Student: Which surface of the target, a bacterial glyoxalase family protein, does this nanobody cover?

Target: MKIDHIALYVKDLEVSKAFYETSFGAKSNELYHNPKTDLHTYFLSFDSGARLEIMWRPNLSERLDKIMNEGLIHLAFSVGSKEAVDALTQKIVNEGYVCFSPPRTTGDGYYESVILDPDGNMVEITI

Starting nanobody: QVQLQESGGGLVQAGGSLRLSCAASGNTSSIRIVGWYRQAPGKEREFVAAIIGRSRTVYADSVKGRFTISRDNAKNTVYLQMNSLKPEDTAVYYCASNGGRYWGQGTQVTVSS

Co-folded model of the target and the binder:
């Protein structure tokens, strides 16, 4: 078994698609539109691993943002090197995204940063 | 379209305080995340603080305990209260929204020793 994909509702499909394409090298399929529900989706593929499905439909509720919620906490992308972690984190900050945690070595020995995507989801950038 | 305007910068002595404002106009219902960034001459842009939705806040380690971000949704304004200012806080401060889709023009903060 493997994780085939993870899905997110997003506020703006084209903004989220562009973010993952530009920052993480995502490749998108064609827009799917279900005319009965008005659901719109893209599947975003990366060099390997699970795909990310981004979805929009009418009348989505904003997620309540609390500091420590149970549930899914982040996505993590391996970018290959300490230098790549540093460079990508700075690029994303320069573009005006939130840096939740700057690049650092964690207590368990991983080198990583955490930024927020356009909807405020935590995205971990690691080696 | 959204427009952002910073205000409240100026010259202050070390240990002093300033409050920056980021006033939003236009289609402000589209703004969920507002961040403050700063850039000193010859340095890369640095993340300072952000407010996400109604109350979730994030701070850079260099400003935790000294800076407080808040928002007044009725005024479409985000505030950055900066206390215990240090010369290292000297920079142009920018607010940004929607992953940098909208940026303010910046406000200068100068902290003298």
């Amino acid at each position: 078994m493997k994780i085939d994909h993870i899905a997110l509702y997003v506020k703006d499909l084209e903004v989220s698609k562009a973010f993952y394409e530009t920052s993480f090298g995502a490749k998108s399929n064609e827009l799917y539109h279900n005319p009965k529900t008005d659901l719109h989706t893209y599947f975003l593929s990366f060099d390997s691993g699970a795909r990310l499905e981004i979805m929009w439909r009418p009348n989505l509720s904003e997620r309540l943002d609390k500091i420590m919620n149970e549930g899914l906490i982040h996505l993590a992308f391996s970018v290959g090197s300490k230098e790549a972690v540093d460079a990508l984190t700075q690029k994303i900050v320069n573009e005006g995204y939130v840096c939740f945690s700057p690049p650092r070595t964690t207590g368990d020995g991983y080198y990583e940063s955490v930024i927020l995507d356009p909807d405020g989801n935590m995205v971990e950038i690691t080696i | 379209q959204v427009q952002l305007q910073e205000s409240g910068g100026g010259l202050v002595q070390a240990g002093g305080s300033l409050r920056l404002s980021c006033a939003a106009s236009g289609n402000t219902s589209s703004i969920r995340i507002v961040g403050w960034y700063r850039q000193a001459p010859g340095k890369e842009r640095e993340f300072v603080a952000a407010i996400i939705g109604r109350s979730r806040t994030v701070y850079a380690d260099s400003v935790k305990g000294r800076f407080t971000i808040s928002r007044d949704n009725a005024k479409n304004t985000v505030y950055l209260q900066m206390n215990s200012l240090k010369p290292e806080d000297t920079a142009v401060y920018y607010c940004a929204s929607n992953g940098g889709r909208y940026w303010g023009q910046g406000t200068q903060v100068t902290v003298s020793s």

Tutor: Mainly the end of a helix and the following loop, target Gln90 to Phe100, which meet the binder's framework residues Tyr37, Phe47 and Trp103. CDR1 reaches target Arg63 and Asp65. All structures and binding outcomes here come from a prediction model, not from measurement. Numbering runs sequentially along each chain, with no antibody scheme.

Student: What do Ser30→Pro and Gly99→Pro do together in the binder?

Tutor: Predicted binding is about the same. Binder position 30 loses its faint touch on target Lys11, while Pro99 in CDR3 meets target Val15. Elsewhere, gained and lost contacts may offset each other. The starting design remains the current lead.

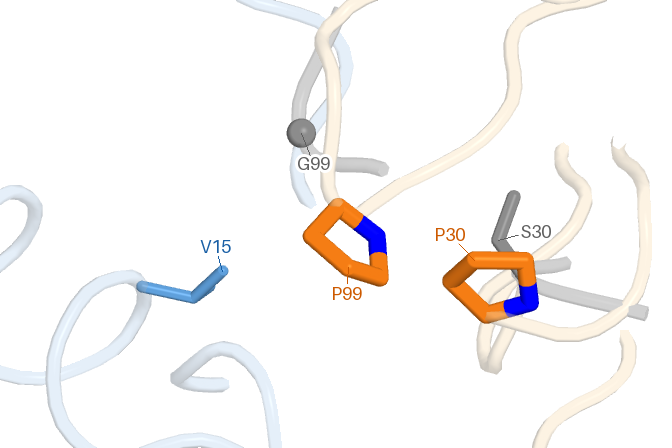
Gly99→Pro and Ser30→Pro with target Val15, the old binder overlaid on the new pose; old side chains are gray, new ones orange and target residues blue. Here and below, any dashes link polar atoms that lie close in one sampled model; the text follows the consensus of the predictions, so the two can differ.

Student: And Ile33→Asp, in CDR1?

Tutor: This variant is predicted to bind far worse. Isoleucine brushes target Val98 and Asp117 through Gly120, whereas aspartate finds no lasting contact. Target Asp117 and Asp119 may repel the added negative charge.

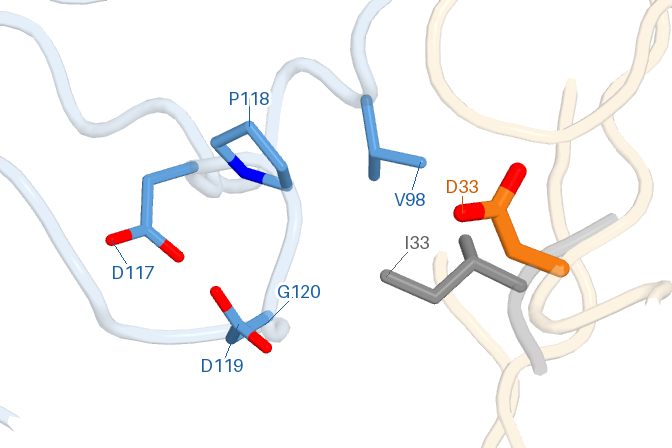
Ile33→Asp, with target Val98 and Asp117 through Gly120.

Student: What about Ser55→Phe, in CDR2?

Tutor: Expected binding is essentially unchanged. Neither side chain holds a contact with the target, so the ring apparently adds nothing. Serine stays.

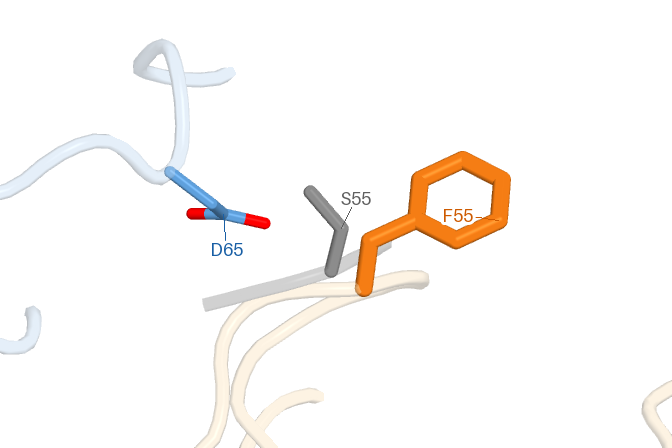
Ser55→Phe, with target Asp65.

Student: How does Gly100→Val fare in CDR3?

Tutor: It is predicted to bind better and becomes the current lead. The backbone hydrogen bond to target Glu95 persists, and binder Gly99 adds one to target Gly96. Binder Trp103 also takes over from Arg45 in bonding to target Asn94. Valine, being less flexible than glycine, may steady the loop for backbone pairing.

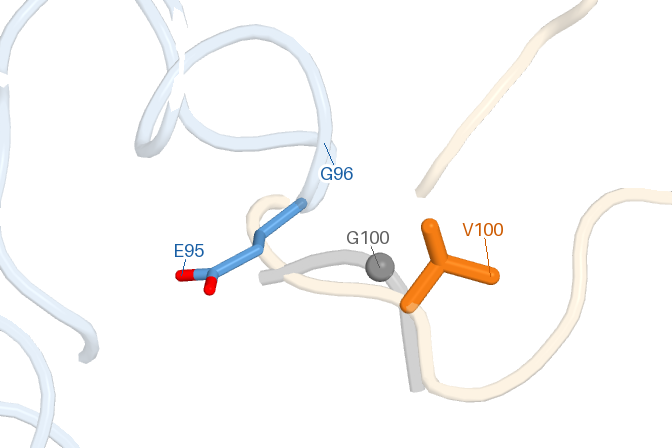
Gly100→Val, with target Glu95 and Gly96.

Student: What happens with Asn98→Tyr, in the same loop?

Tutor: It is a far poorer predicted binder. Asparagine only grazes the target, while tyrosine lies against target Phe19, Tyr97 and Pro118, among others, and bonds to the backbone of target Val98 and Leu116. But binder Gly99 and Val100 lose their backbone bonds, suggesting that fitting the ring displaces the loop.

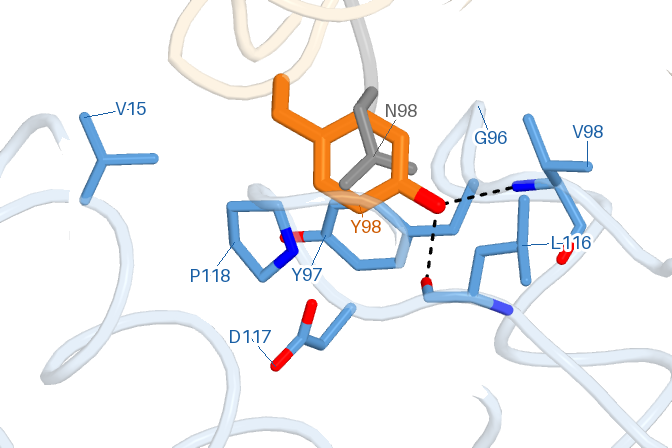
Asn98→Tyr, old binder overlaid on the new pose, with target Tyr97, Val98 and Leu116 through Pro118.

Student: And Ser30→Leu?

Tutor: It is predicted to bind about equally well and is not kept. Serine's hydrogen bonds to target Lys11 give way to a glancing touch, so they seem dispensable.

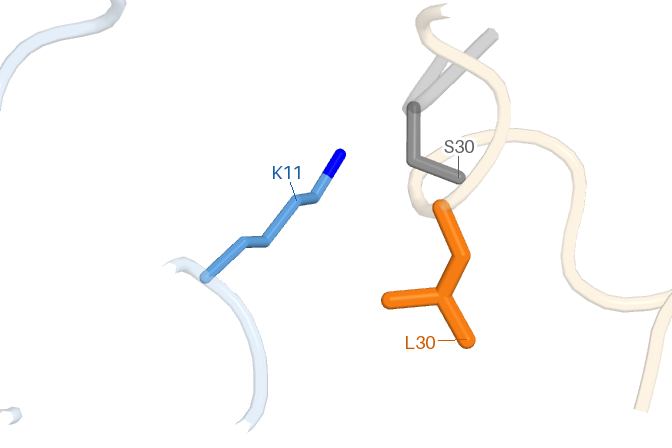
Ser30→Leu, with target Lys11.

Student: What does Asn98→Ser do?

Tutor: Predicted binding holds level, and the current lead stands. Serine rests against target Tyr97, and this small polar side chain leaves the neighboring backbone bonds intact.

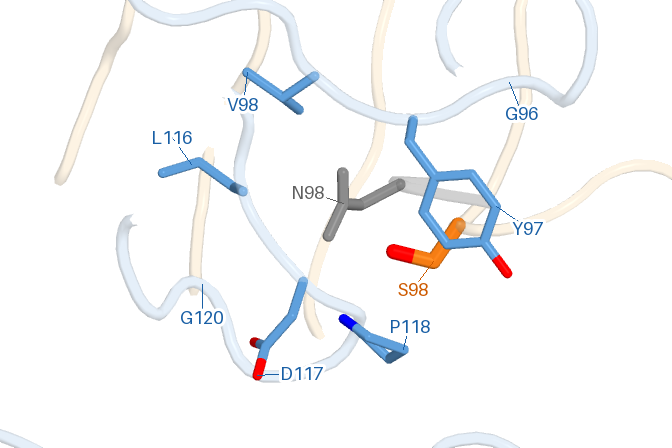
Asn98→Ser, with target Gly96, Tyr97, Asp117 and Pro118.

Student: How about Ala96→Lys, at the base of CDR3?

Tutor: This is expected to be a weaker binder. Alanine skims target Gly96, and lysine merely skims that residue and Glu95, forming no salt bridge. Binder Gly99 and Val100 lose their backbone bonds, perhaps because the longer side chain crowds the loop.

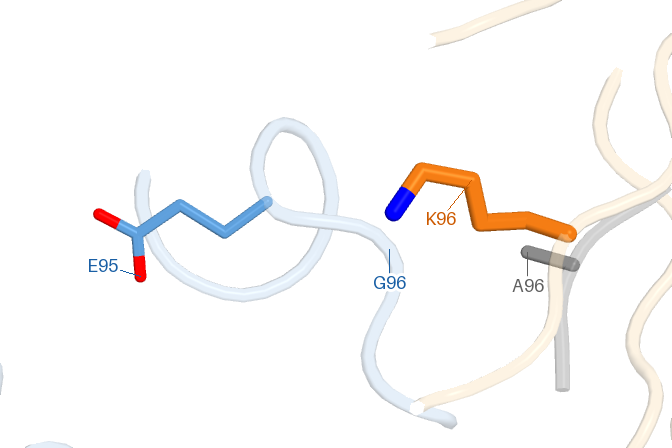
Ala96→Lys, with target Glu95 and Gly96.

Student: And Asn98→Leu?

Tutor: The variant is predicted to bind much worse. Leucine settles against target Pro118, but binder Gly99 loses its bond to target Gly96. Leucine is close to asparagine in size, so its lack of polarity may be the trouble.

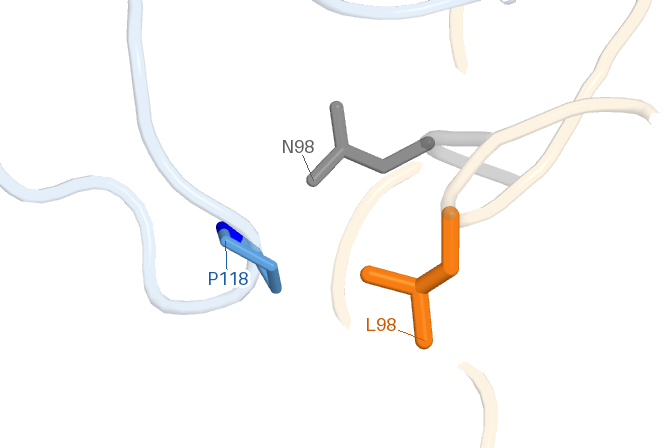
Asn98→Leu, old binder overlaid on the new pose, with target Pro118.

Student: What of Asn98→Val?

Tutor: It is a poorer predicted binder. Valine contacts target Tyr97 and Pro118, yet the backbone bonds of binder Gly99 and Val100 disappear. Hydrophobic contact here seems not to repay that loss.

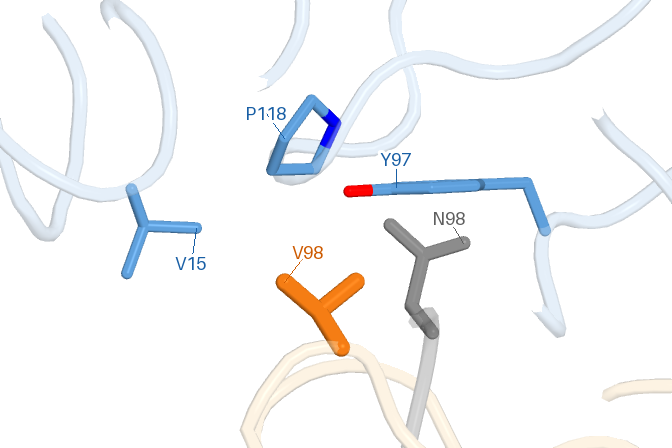
Asn98→Val, old binder overlaid on the new pose, with target Val15, Tyr97 and Pro118.

Student: What about Arg32→Lys with Val100→Ala?

Tutor: Together they are predicted to bind worse. Lysine keeps arginine's hydrogen bond to the backbone of target Asp119, but not its salt bridges to target Glu62 and Asp65. Alanine loses the backbone bond to target Glu95. Either substitution could be responsible.

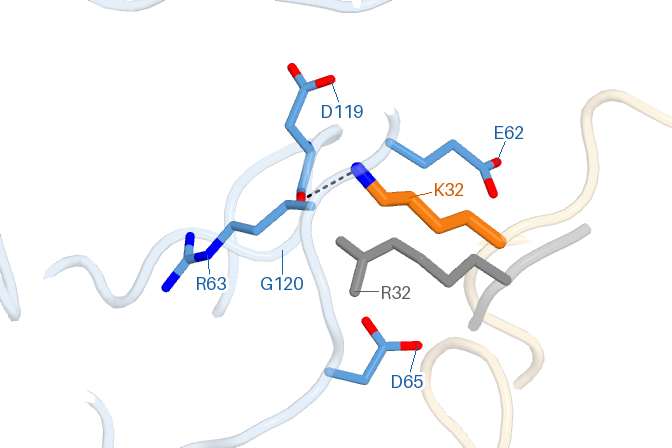
Arg32→Lys, with target Glu62, Asp65 and Asp119.

Student: How does Arg56→Gln fare in CDR2?

Tutor: It is expected to be a stronger binder and is now the current lead. Arginine only brushes target Asp65, Ile67, Phe100 and Met122, while glutamine nestles against Ile67. A shorter, neutral side chain may suit that hydrophobic neighbor. Binder Arg32 also trades its salt bridge with target Glu62 for contacts with target Arg63 and Leu64.

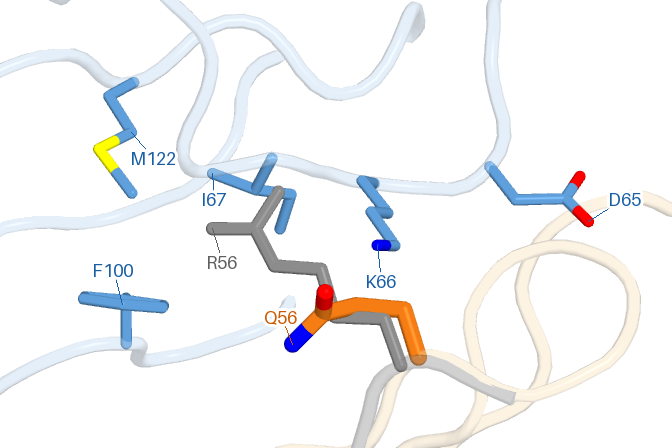
Arg56→Gln, with target Asp65, Lys66, Ile67, Phe100 and Met122.

Student: And Val58→Ile with Asn98→Gln?

Tutor: This variant is a better predicted binder, so both substitutions enter the current lead. In CDR2, isoleucine keeps valine's contact with target Phe100. Asparagine in the previous lead bonds to the backbone of target Asp117 and Pro118; glutamine bonds to that of target Val98, Leu116 and Asp117, with the CDR3 backbone pairing preserved. Its longer reach may help, but neither substitution can be credited alone.

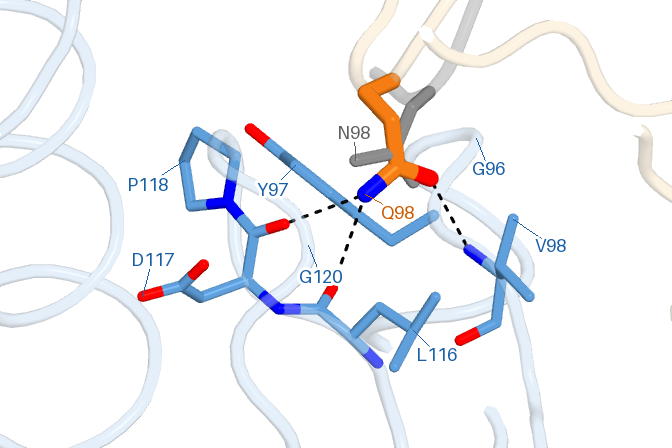
Asn98→Gln, with target Tyr97, Val98 and Leu116 through Pro118.

Student: What do Ile58→Pro and Gly99→Ser do?

Tutor: The pair is predicted to bind far worse. Proline still meets target Phe100, but serine loses glycine's bond to target Gly96, and binder Val100 loses its bond to target Glu95. Both substitutions restrict backbone shape, and their effects cannot be separated.

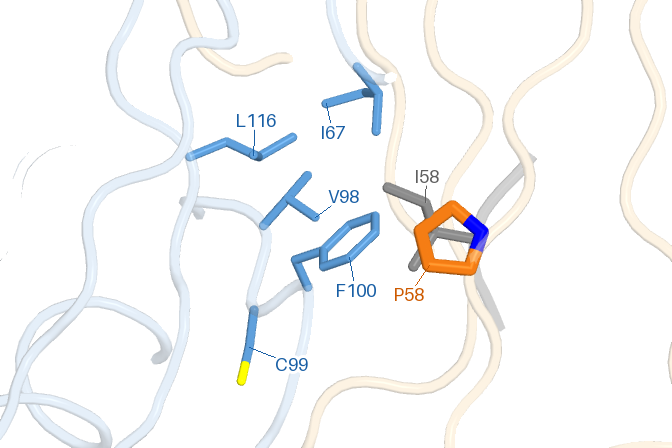
Ile58→Pro, with target Ile67, Val98, Cys99, Phe100 and Leu116.

Student: And Gly99→Asp?

Tutor: A weaker binder is expected. Aspartate makes no stable contact, and the backbone pairing with target Glu95 and Gly96 is gone. That pairing may need a conformation that glycine adopts most easily.

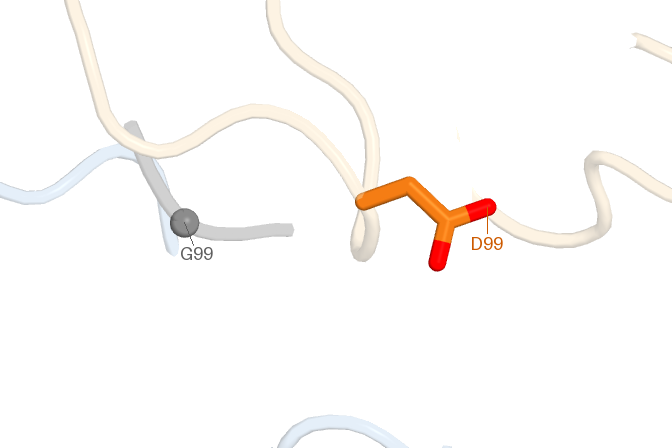
Gly99→Asp, old binder overlaid on the new pose, with no target residue near enough to draw.

Student: What happens with Ala96→Leu?

Tutor: It is a much poorer predicted binder. Like alanine, leucine hardly reaches target Gly96, while binder Gln98 loses its bond to target Val98 and some CDR1 and CDR2 contacts go too. As with lysine, extra bulk may disturb the fit.

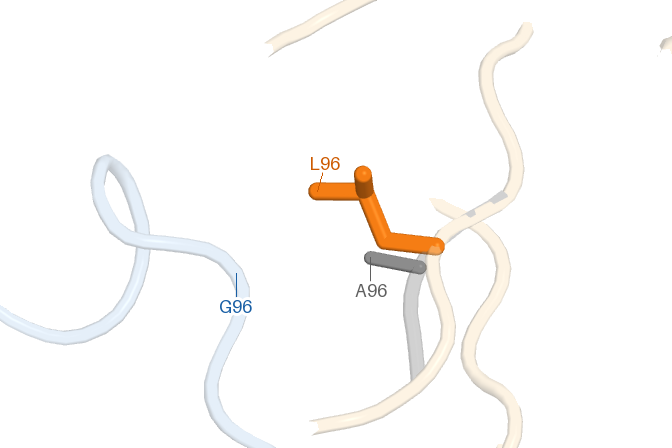
Ala96→Leu, with target Gly96.

Student: How about Gly53→Glu, in CDR2?

Tutor: It is predicted to bind far worse. Glycine lightly touches target Asp65, whereas glutamate presses against target Glu62. Repulsion between the negative charges is a likely cause, though added bulk may contribute.

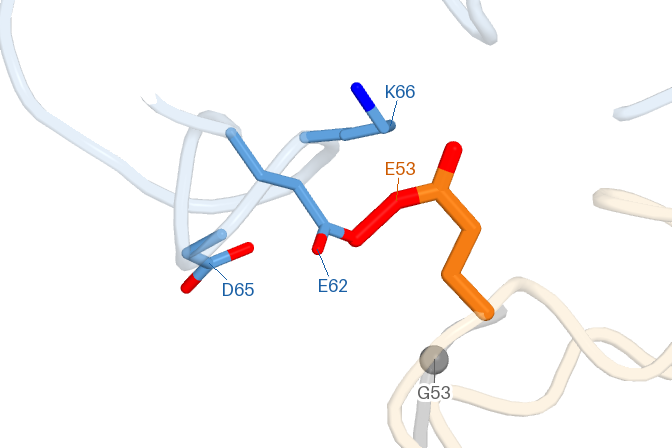
Gly53→Glu, with target Glu62, Asp65 and Lys66.

Student: Which design comes out best overall?

Tutor: The one carrying Arg56→Gln, Val58→Ile, Asn98→Gln and Gly100→Val. It is predicted to bind far better than the start, and its interface is modelled with confidence.

Final nanobody: QVQLQESGGGLVQAGGSLRLSCAASGNTSSIRIVGWYRQAPGKEREFVAAIIGRSQTIYADSVKGRFTISRDNAKNTVYLQMNSLKPEDTAVYYCASQGVRYWGQGTQVTVSS

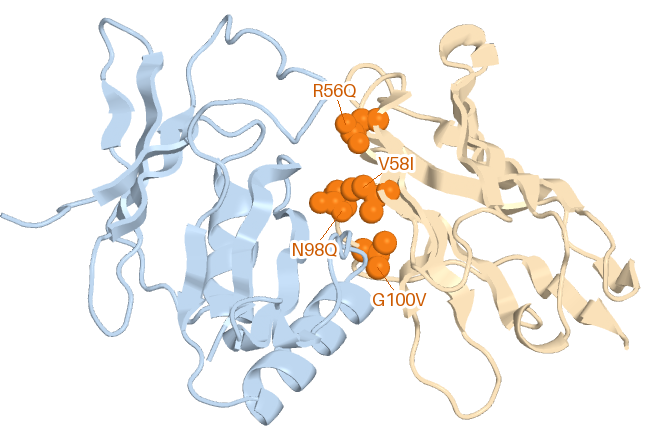
The whole final complex, with the target pale blue, the binder pale orange and side chains that differ from the start as orange spheres.

Student: So what does this target want from a binder?

Tutor: The predictions favor pairing with its backbone. Binder Gly99 and Val100 bond to target Gly96 and Glu95, and most variants that lose these bonds are predicted to bind worse, even with new contacts. Nearby, binder position 96 does best as a small alanine, and position 98 as a polar, nonaromatic residue such as glutamine.

The binder's aromatic Tyr37, Phe47 and Trp103 cover the target between Val93 and Cys99, though no variant tests them. In CDR2, the favored design sets neutral Gln56 against target Ile67 and hydrophobic Ile58 against target Phe100; in CDR1, it keeps Arg32. The predictions argue against acidic residues at binder positions 33, 53 and 99, bulk at 96, and hydrophobic or aromatic side chains at 98.